# Reading an antibody interface on an anticodon-binding domain

The surface this antibody Fv covers joins a nonpolar patch, rich in valine, leucine and proline, to a polar stretch where a loop runs into a helix. It belongs to an anticodon-binding domain-containing protein from Rhodobacterales. All structures and binding effects described here are computed, not measured.

Target sequence: MAQMTAALVREQGVTFAVVIVKNHVVQSQQQSTATIRAVSASLGCPLVVLMGETNKQLRGNRSDVVRFVANLNPARLPWKKWTV

Starting antibody: VH: QVQLQQSGTELVMPGASVKMSCKASGYTSTNYYMHWVKQRPGQGLEWIGSIDLENGETSHNEKFKGKATLTVDESSSTAYMQLSSLTSEDSAVYFCSRIVGLDFGRDYWGQGTSVTVSS VL: DIVLTQSPAILSVSPGERVSFSCRASQNIFNMLHWYQQRTNESPRLIIKYATKSVSGIPSRFSGSGSGTDFTLSINSVESEDIADYYCQQSLEDVLTFGGGTKLELK

Predicted complex (target, then binder):
Amino acid sequence: MAQMTAALVREQGVTFAVVIVKNHVVQSQQQSTATIRAVSASLGCPLVVLMGETNKQLRGNRSDVVRFVANLNPARLPWKKWTV
Amino acid sequence: QVQLQQSGTELVMPGASVKMSCKASGYTSTNYYMHWVKQRPGQGLEWIGSIDLENGETSHNEKFKGKATLTVDESSSTAYMQLSSLTSEDSAVYFCSRIVGLDFGRDYWGQGTSVTVSS
Amino acid sequence: DIVLTQSPAILSVSPGERVSFSCRASQNIFNMLHWYQQRTNESPRLIIKYATKSVSGIPSRFSGSGSGTDFTLSINSVESEDIADYYCQQSLEDVLTFGGGTKLELK
Repeated sequence: MAQMTAALVREQGVTFAVVIVKNHVVQSQQQSTATIRAVSASLGCPLVVLMGETNKQLRGNRSDVVRFVANLNPARLPWKKWTV
Repeated sequence: QVQLQQSGTELVMPGASVKMSCKASGYTSTNYYMHWVKQRPGQGLEWIGSIDLENGETSHNEKFKGKATLTVDESSSTAYMQLSSLTSEDSAVYFCSRIVGLDFGRDYWGQGTSVTVSS
Repeated sequence: DIVLTQSPAILSVSPGERVSFSCRASQNIFNMLHWYQQRTNESPRLIIKYATKSVSGIPSRFSGSGSGTDFTLSINSVESEDIADYYCQQSLEDVLTFGGGTKLELK
């Protein structure tokens, strides 16, 4: 069983997931795209923002959601461990 | 009430460039993308690209990279699209459009700018 | 790019009939599909958002269904004011796409 640290956020009537990943994932467009698709399928959530665990770099499938997340305080997100 | 006012009809020569504008008024919200959409006579809608009105970042339909250049003047709330190297295939109505909110709360459309490239 | 295929190209119906428009996506787009109406010489307007959600000011005879790759817009009793072109559009990713459209006309 794989686990991931993620926060499901509902804003303006839209649900999206913020997911902690290794920094190298957000530094690679190919790995980010593949990870977003896999996480989206696993959670049943179309909107995903990846956050590098130490560099806090953001990558997501929609820029408006990424921009919204960039203005949030990560410490205030509802982080949970999810089994995939 | 949000309104998008587009610049007027353009009649241009092949090979020239044209720059059209879309001015937003009545906005109170801070999160915005302006979209540009092409429609040839009797044809469907074709997305050209979008621009983030706050930071100028763009996304393009690959077909329109090199053809359409999107810019913004944040101080006047005006978005611009320049079309270069015009051909008869560029003769169309061009719309600007905005979607407010992550939830697609409201859509706003300009009235369209008609561009005719003389043959 | 995510390709949206609308069918048929033209729907001919009598007033009062139920009509359905089809939009098929080239990949799973979940519920990230929206429907627009464009009457002759007008700008488009949003009529259904996120596949099934109503839009304020749009008559209740319009409804949407589907998810994943197959989506349907329905008008349960066509009125003359519904004569227009209808487009689906996806918003899963920043690169947006429209379907080719379906023209609704009266017999």

HC and LC mark the antibody's heavy and light chains, and residues with neither label belong to the target. Numbering runs sequentially along each chain. Each mutant is built on and compared with the reference, the best design so far, which at first is the starting antibody.

## CDR-H3 and the light chain around Pro46

The predicted outcome of HC p.Gly101Leu with LC p.Phe30Ile is a large loss of binding. In the reference, the ring of LC Phe30 lies against Ser40, Gly44 and Pro46, while HC Gly101 has no lasting contact. The mutant cannot be placed reliably on the target, so its contacts are unknown. Isoleucine may cover this surface less well than a flat ring, or CDR-H3 may need the backbone freedom of glycine.

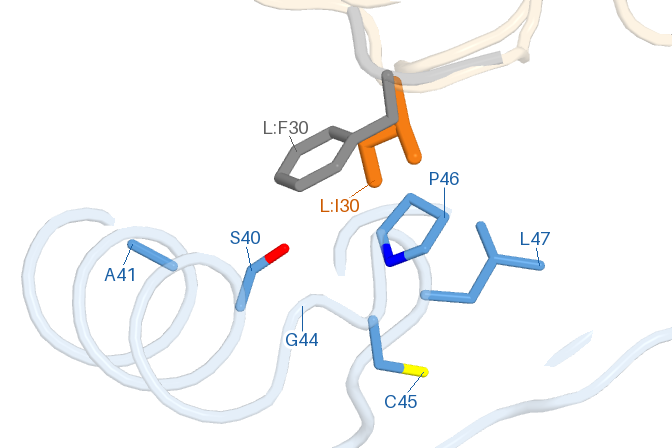
LC p.Phe30Ile is overlaid on the reference pose near Ser40, Gly44 and Pro46, with the old side chain gray, the new one orange and target residues blue. These views use one predicted model apiece and draw its polar contacts as dashes; the text goes by what most predictions agree on, which may be fewer bonds.

Here is the call for HC p.Tyr33Asn, HC p.Leu102Asn and LC p.Phe30Tyr: predicted binding is sharply down. Before the change, HC Tyr33 rests on Ser63 and Asp64, and HC Leu102 nestles against Val14, Asp64 and Val65, with a backbone hydrogen bond to Arg62. No dependable model of the new complex emerges. A polar asparagine is plausibly a poor partner for the valines, although the lost HC ring and added LC hydroxyl could also contribute.

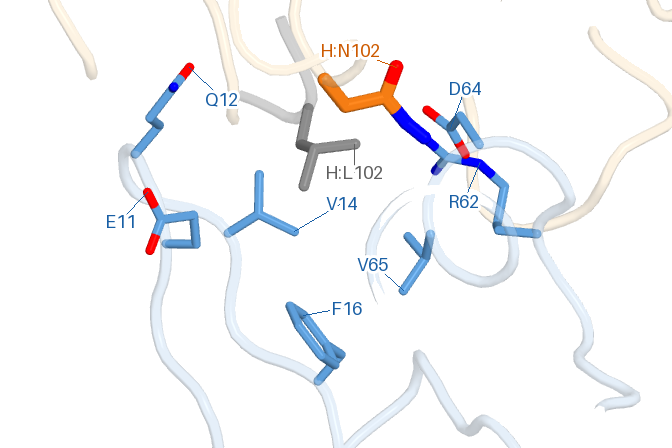
HC p.Leu102Asn is shown among Val14, Phe16, Arg62, Asp64 and Val65.

The way I read the prediction, LC p.Asn31Asp with LC p.Leu92Glu is a major loss for binding. LC Asn31 only grazes Pro46, whereas LC Leu92 sits against it and hydrogen-bonds through its backbone to Asn61. How the mutant would sit is unresolved. Both substitutions put negative charge beside a nonpolar proline, which probably offers little in return for the water a carboxylate must shed.

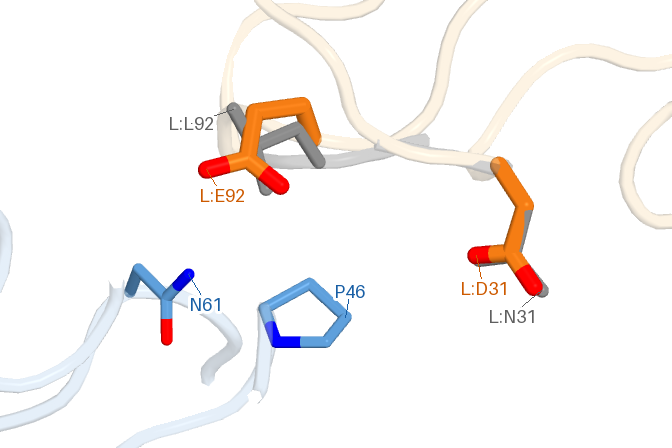
LC p.Leu92Glu and LC p.Asn31Asp are overlaid on the reference pose beside Pro46 and Asn61.

## The Asn61 to Asp64 stretch and its neighbors

For HC p.Tyr33Trp, HC p.Leu102Pro and LC p.Asp94Leu, the computed outcome is a steep fall in binding. LC Asp94 normally lies against Arg62 and Ser63 and hydrogen-bonds to the serine's backbone and side chain, which a leucine side chain cannot do. Proline may distort CDR-H3 beside the valines, and tryptophan may crowd Ser63 and Asp64. With no trustworthy structure for the mutant, these remain possibilities.

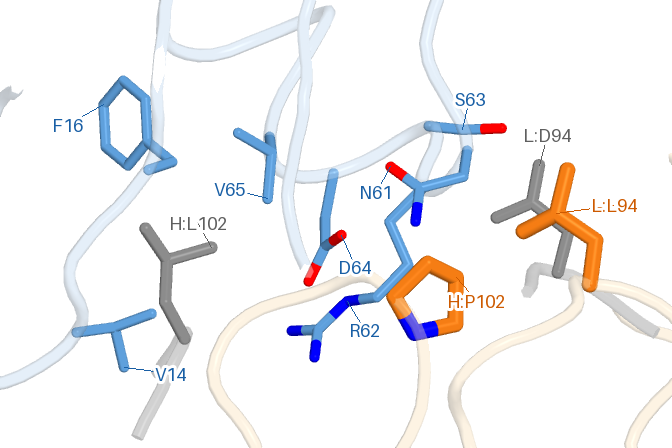
HC p.Leu102Pro and LC p.Asp94Leu are overlaid on the reference pose near Val14, Arg62, Ser63 and Val65.

The call for HC p.Tyr33Phe, LC p.Met32Gln and LC p.Leu92Asn is that modelled binding is down. HC Phe33 keeps the tyrosine's contacts with Ser63 and Asp64. LC Met32 covers Pro46 and Leu47, while the glutamine keeps Pro46, gives up Leu47 and hydrogen-bonds to Arg62. LC Asn92 merely brushes Pro46 and Asn61, without the leucine's backbone hydrogen bond. The new polar contact apparently does not repay this looser fit.

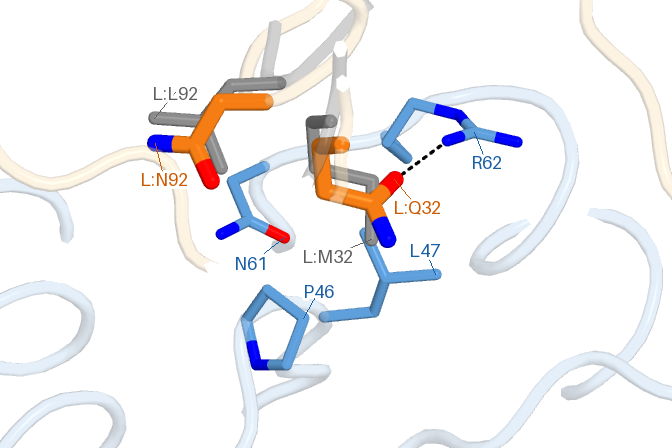
LC p.Met32Gln and LC p.Leu92Asn appear with Pro46, Leu47, Asn61 and Arg62.

As I see it, combining HC p.Gly101Ala, LC p.Lys53Leu and LC p.Ser91Arg is a large predicted loss for binding. The original residues do little directly: HC Gly101 has no stable contact, LC Lys53 skims Gly13, and LC Ser91 skims Arg62. The mutant has no convincing placement, so contacts do not explain the result. One suspect is the long, positive arginine introduced beside the target's own Arg62.

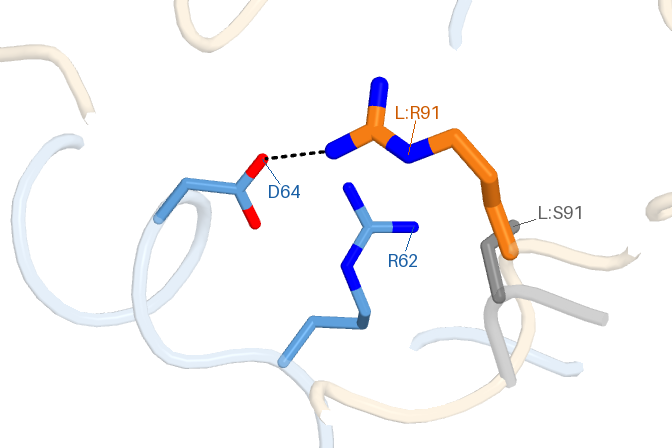
LC p.Ser91Arg is shown beside Arg62 and Asp64.

The expected outcome of HC p.Phe104Ile, LC p.Ser91Asn and LC p.Leu92Ile is a loss of binding. HC position 104 exchanges a faint contact with Arg62 for an equally faint one with Gln12. LC Asn91 gains a backbone hydrogen bond to Arg62, but LC Ile92, though still against Pro46, loses the bond to Asn61. The unchanged LC Met32 also slips off Pro46, a reminder to look beyond the substituted residues.

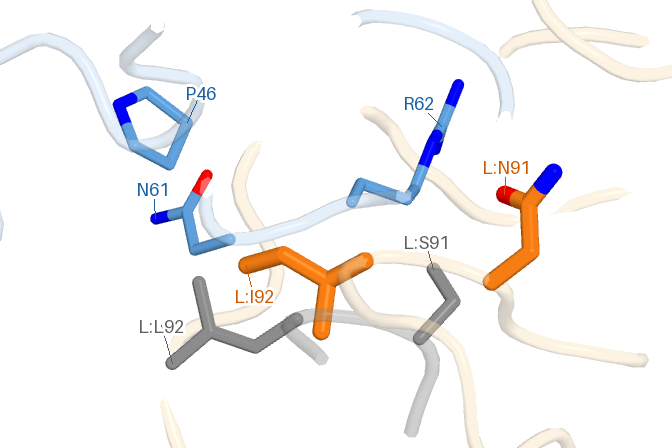
LC p.Leu92Ile and LC p.Ser91Asn appear with Pro46, Asn61 and Arg62.

Here is the call for LC p.Tyr50Trp, LC p.Ser91Tyr and LC p.Leu92Trp: computed binding is far down. In the reference, LC Tyr50 leans on Val14 and hydrogen-bonds to Arg62, with LC Ser91 near that arginine and LC Leu92 against Pro46. The mutant's binding geometry is uncertain. Every substitution adds bulk, so crowding is a reasonable inference.

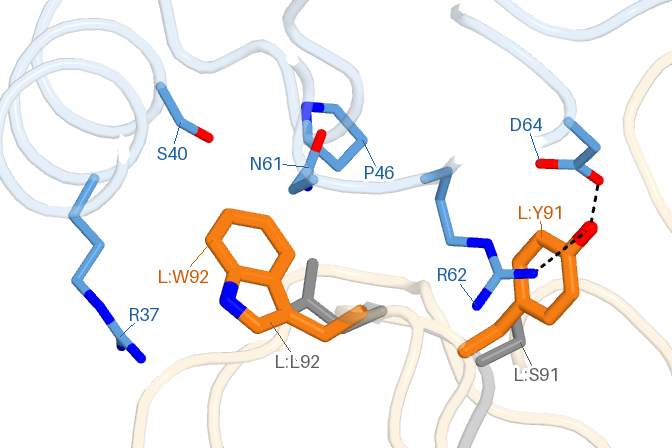
LC p.Leu92Trp and LC p.Ser91Tyr are shown near Ser40, Pro46, Asn61 and Arg62.

## The Arg67 edge and CDR-L3

To my eye, HC p.Tyr32Pro, HC p.Ile99Thr and LC p.Glu93Asp together are a predicted gain for binding. HC Tyr32 has no persistent contact, but the proline replacing it rests against Arg67. HC position 99 makes no steady contact in either form. LC Glu93 lightly touches Arg37, Asn61 and Arg62, and the shorter aspartate no longer reaches Arg37.

The proline contact is the clearest change, and proline may also stiffen CDR-H1, but no substitution can be credited alone. All three carry forward in the new reference.

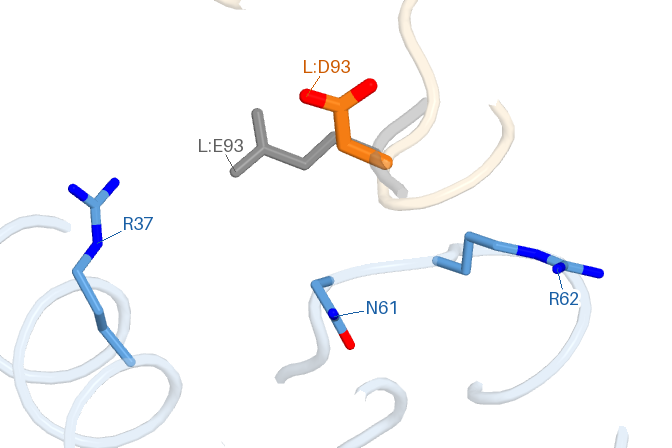
LC p.Glu93Asp is shown with Arg37, Asn61 and Arg62.

The modelled outcome of HC p.Glu54Leu, LC p.Ser91Arg and LC p.Asp94Pro is a severe loss of binding. In the reference, HC Glu54 forms a salt bridge with Arg67, LC Ser91 now has a backbone hydrogen bond to Arg62, and LC Asp94 bonds to Ser63. No reliable arrangement is found for the mutant. Removing acids and adding a base probably suits this arginine-bearing surface poorly, and proline could also bend CDR-L3.

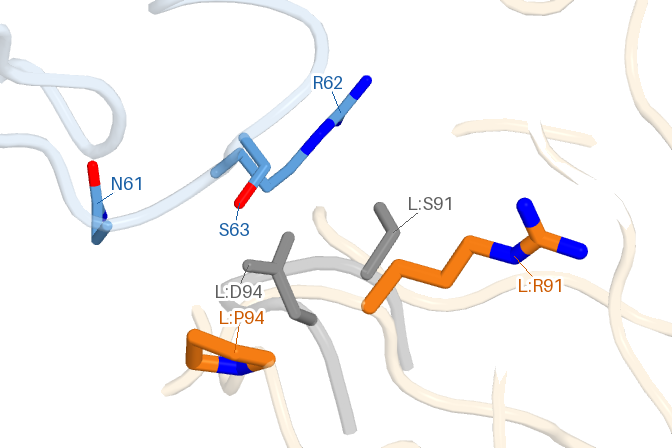
LC p.Asp94Pro and LC p.Ser91Arg are overlaid on the reference pose beside Asn61, Arg62 and Ser63.

For HC p.Thr30Asp with HC p.Tyr33Arg, the call is that predicted binding is flat. HC Arg33 gives up the ring's close fit against Ser63 and Asp64 and only just reaches Ser63. Meanwhile HC position 30 trades a glancing contact with Arg67 for a hydrogen bond to Gln12, and HC Phe104 settles onto Arg62. Gains and losses may cancel, and the reference stays as it is.

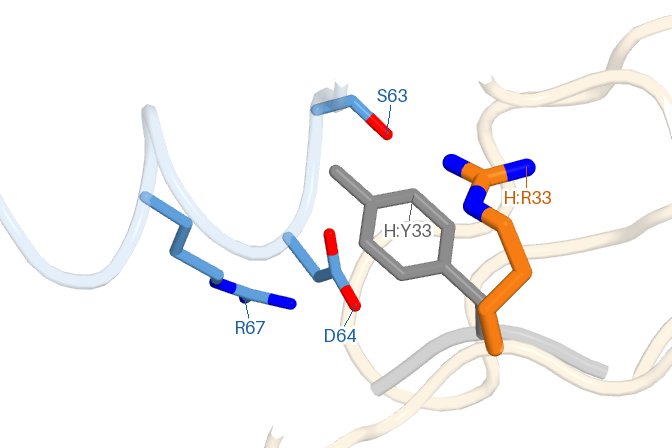
HC p.Tyr33Arg appears with Ser63, Asp64 and Arg67.

The way I see it, HC p.Asp103Ala, LC p.Leu92Tyr and LC p.Asp94Tyr add up to a heavy loss in computed binding. The mutant trims the HC side chain that lies against Gln12 and puts large rings where CDR-L3 meets Pro46 and Ser63. Its contacts cannot be assigned with confidence. Crowding and the loss of the LC aspartate's hydrogen bonds are both plausible causes.

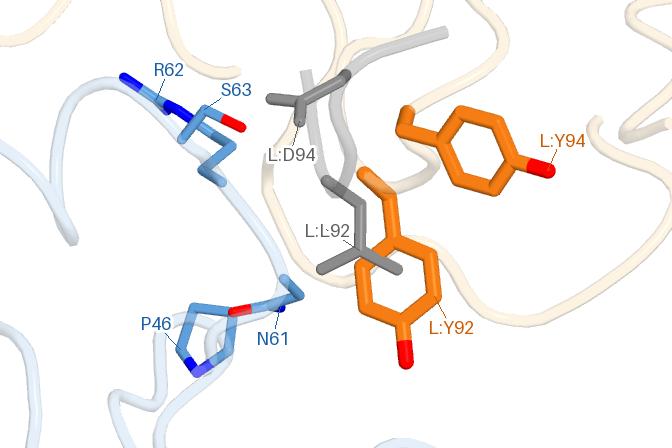
LC p.Leu92Tyr and LC p.Asp94Tyr are overlaid on the reference pose near Pro46, Asn61, Arg62 and Ser63.

## Side chains facing Leu47, Arg62 and Asp64

The predicted outcome of LC p.Met32Glu, LC p.Leu92Asn and LC p.Asp93Glu is no real change in binding. LC Glu32 keeps Pro46 but loses Leu47. LC Asn92 replaces the leucine's contacts with a hydrogen bond to the Pro46 backbone, and LC position 93 stays at the fringe of Asn61 and Arg62. Elsewhere, HC Thr30 gains a hydrogen bond to Gln12, and the backbones of LC Asp94 and the target's Asn61 bond to each other.

Polar contacts may be compensating for lost packing, as they seemingly fail to do in the earlier mutant with LC Asn92. These substitutions are not kept.

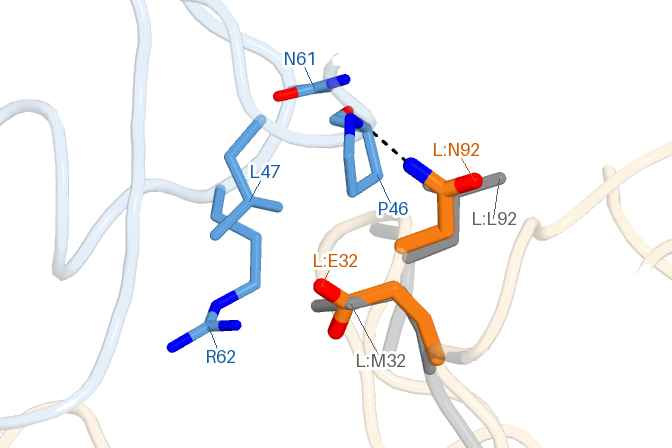
LC p.Leu92Asn and LC p.Met32Glu are shown with Pro46, Leu47, Asn61 and Arg62.

Here is the call for HC p.Tyr33Phe with HC p.Phe104Trp: predicted binding is up. HC Phe33 preserves the fit against Ser63 and Asp64 without the hydroxyl. HC Phe104 has no consistent contact in the reference, whereas tryptophan lies against Arg62 and hydrogen-bonds to Asp64. Its indole offers a broad face for arginine and an NH donor that phenylalanine lacks. That is an appealing explanation, but neither substitution is tested alone. Both enter the new reference.

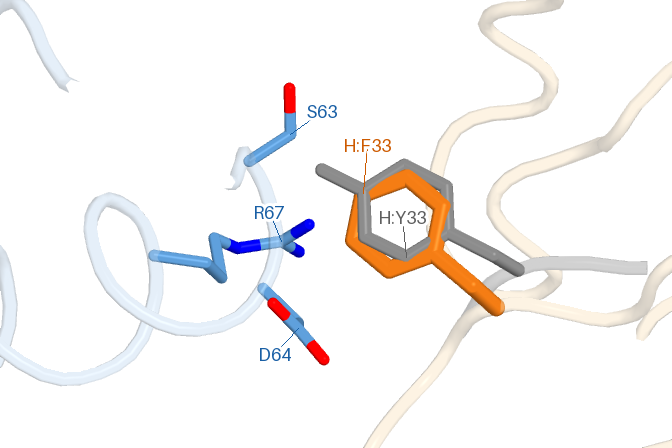
HC p.Tyr33Phe is shown beside Ser63, Asp64 and Arg67.

As I read it, HC p.Asn55Thr, HC p.Trp104Gly and LC p.Met32Gln amount to a non-event for modelled binding. HC position 55 stays in marginal contact with Arg67. HC Gly104 loses the bond to Asp64 and scarcely meets Arg62, while LC Gln32 keeps Pro46 but not Leu47. The contacts do not explain why these losses are tolerated, and the result warns against treating the tryptophan as essential. The reference is unchanged.

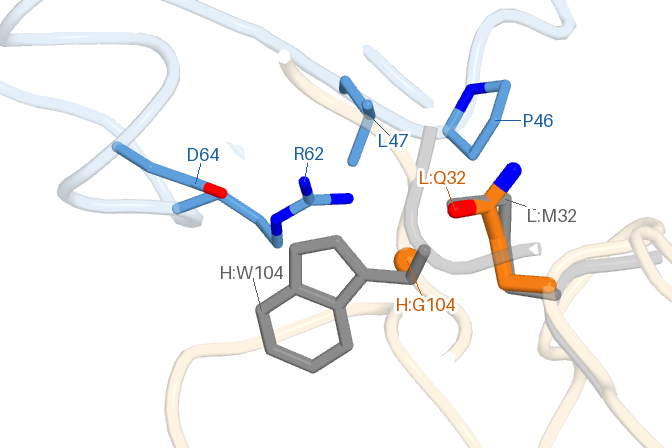
LC p.Met32Gln and HC p.Trp104Gly appear with Pro46, Leu47, Arg62 and Asp64.

## The interface as a whole

The best design overall carries HC p.Tyr32Pro, HC p.Tyr33Phe, HC p.Ile99Thr, HC p.Phe104Trp and LC p.Glu93Asp. It is predicted to bind far better than the starting antibody, and its interface is modelled with confidence.

Final antibody: VH: QVQLQQSGTELVMPGASVKMSCKASGYTSTNPFMHWVKQRPGQGLEWIGSIDLENGETSHNEKFKGKATLTVDESSSTAYMQLSSLTSEDSAVYFCSRTVGLDWGRDYWGQGTSVTVSS VL: DIVLTQSPAILSVSPGERVSFSCRASQNIFNMLHWYQQRTNESPRLIIKYATKSVSGIPSRFSGSGSGTDFTLSINSVESEDIADYYCQQSLDDVLTFGGGTKLELK

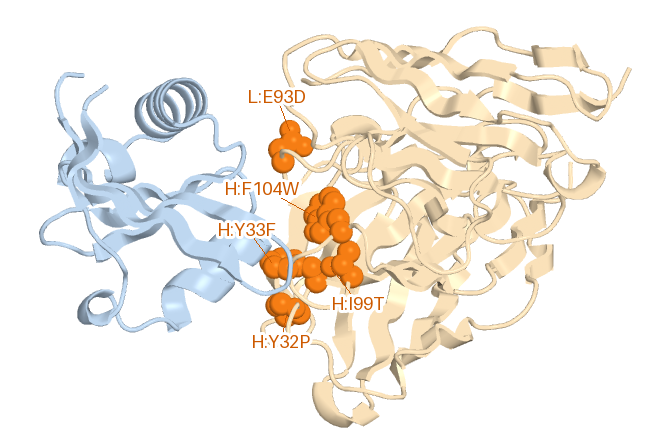
The final complex shows the target in pale blue and the antibody in pale orange, with side chains that differ from the start as orange spheres.

The predictions favor nonpolar side chains over the target's nonpolar surface. HC Leu102 fits among Val14, Val65 and Phe68, with backbone hydrogen bonds to Gln12 and Arg62, while LC Phe30, LC Met32 and LC Leu92 surround Pro46. Along the polar stretch, they favor keeping acids at HC positions 52 and 54 for Arg67, a small serine at LC position 91 beside Arg62, and LC Asp94 bonded to Ser63, despite the like charge of nearby Asp64. In the final model, Asp64 itself hydrogen-bonds with HC Asn31 and HC Trp104.

HC Pro32, HC Thr99 and LC Asp93 are favored as a set, as are HC Phe33 and HC Trp104. Yet each of those aromatic positions loses its ring in a mutant with little predicted effect, and LC positions 32 and 92 can accept polar residues in some combinations.

The predictions argue against bulk or positive charge at LC position 91, an acid or large ring at LC position 92, and replacing HC Gly101, HC Leu102, LC Phe30 or LC Asp94. Each warning comes from substitutions made in groups, so none is established for a residue alone. Overall, the predictions favor preserving the central contacts and seeking new ones from nearby loop positions that do not yet engage the target.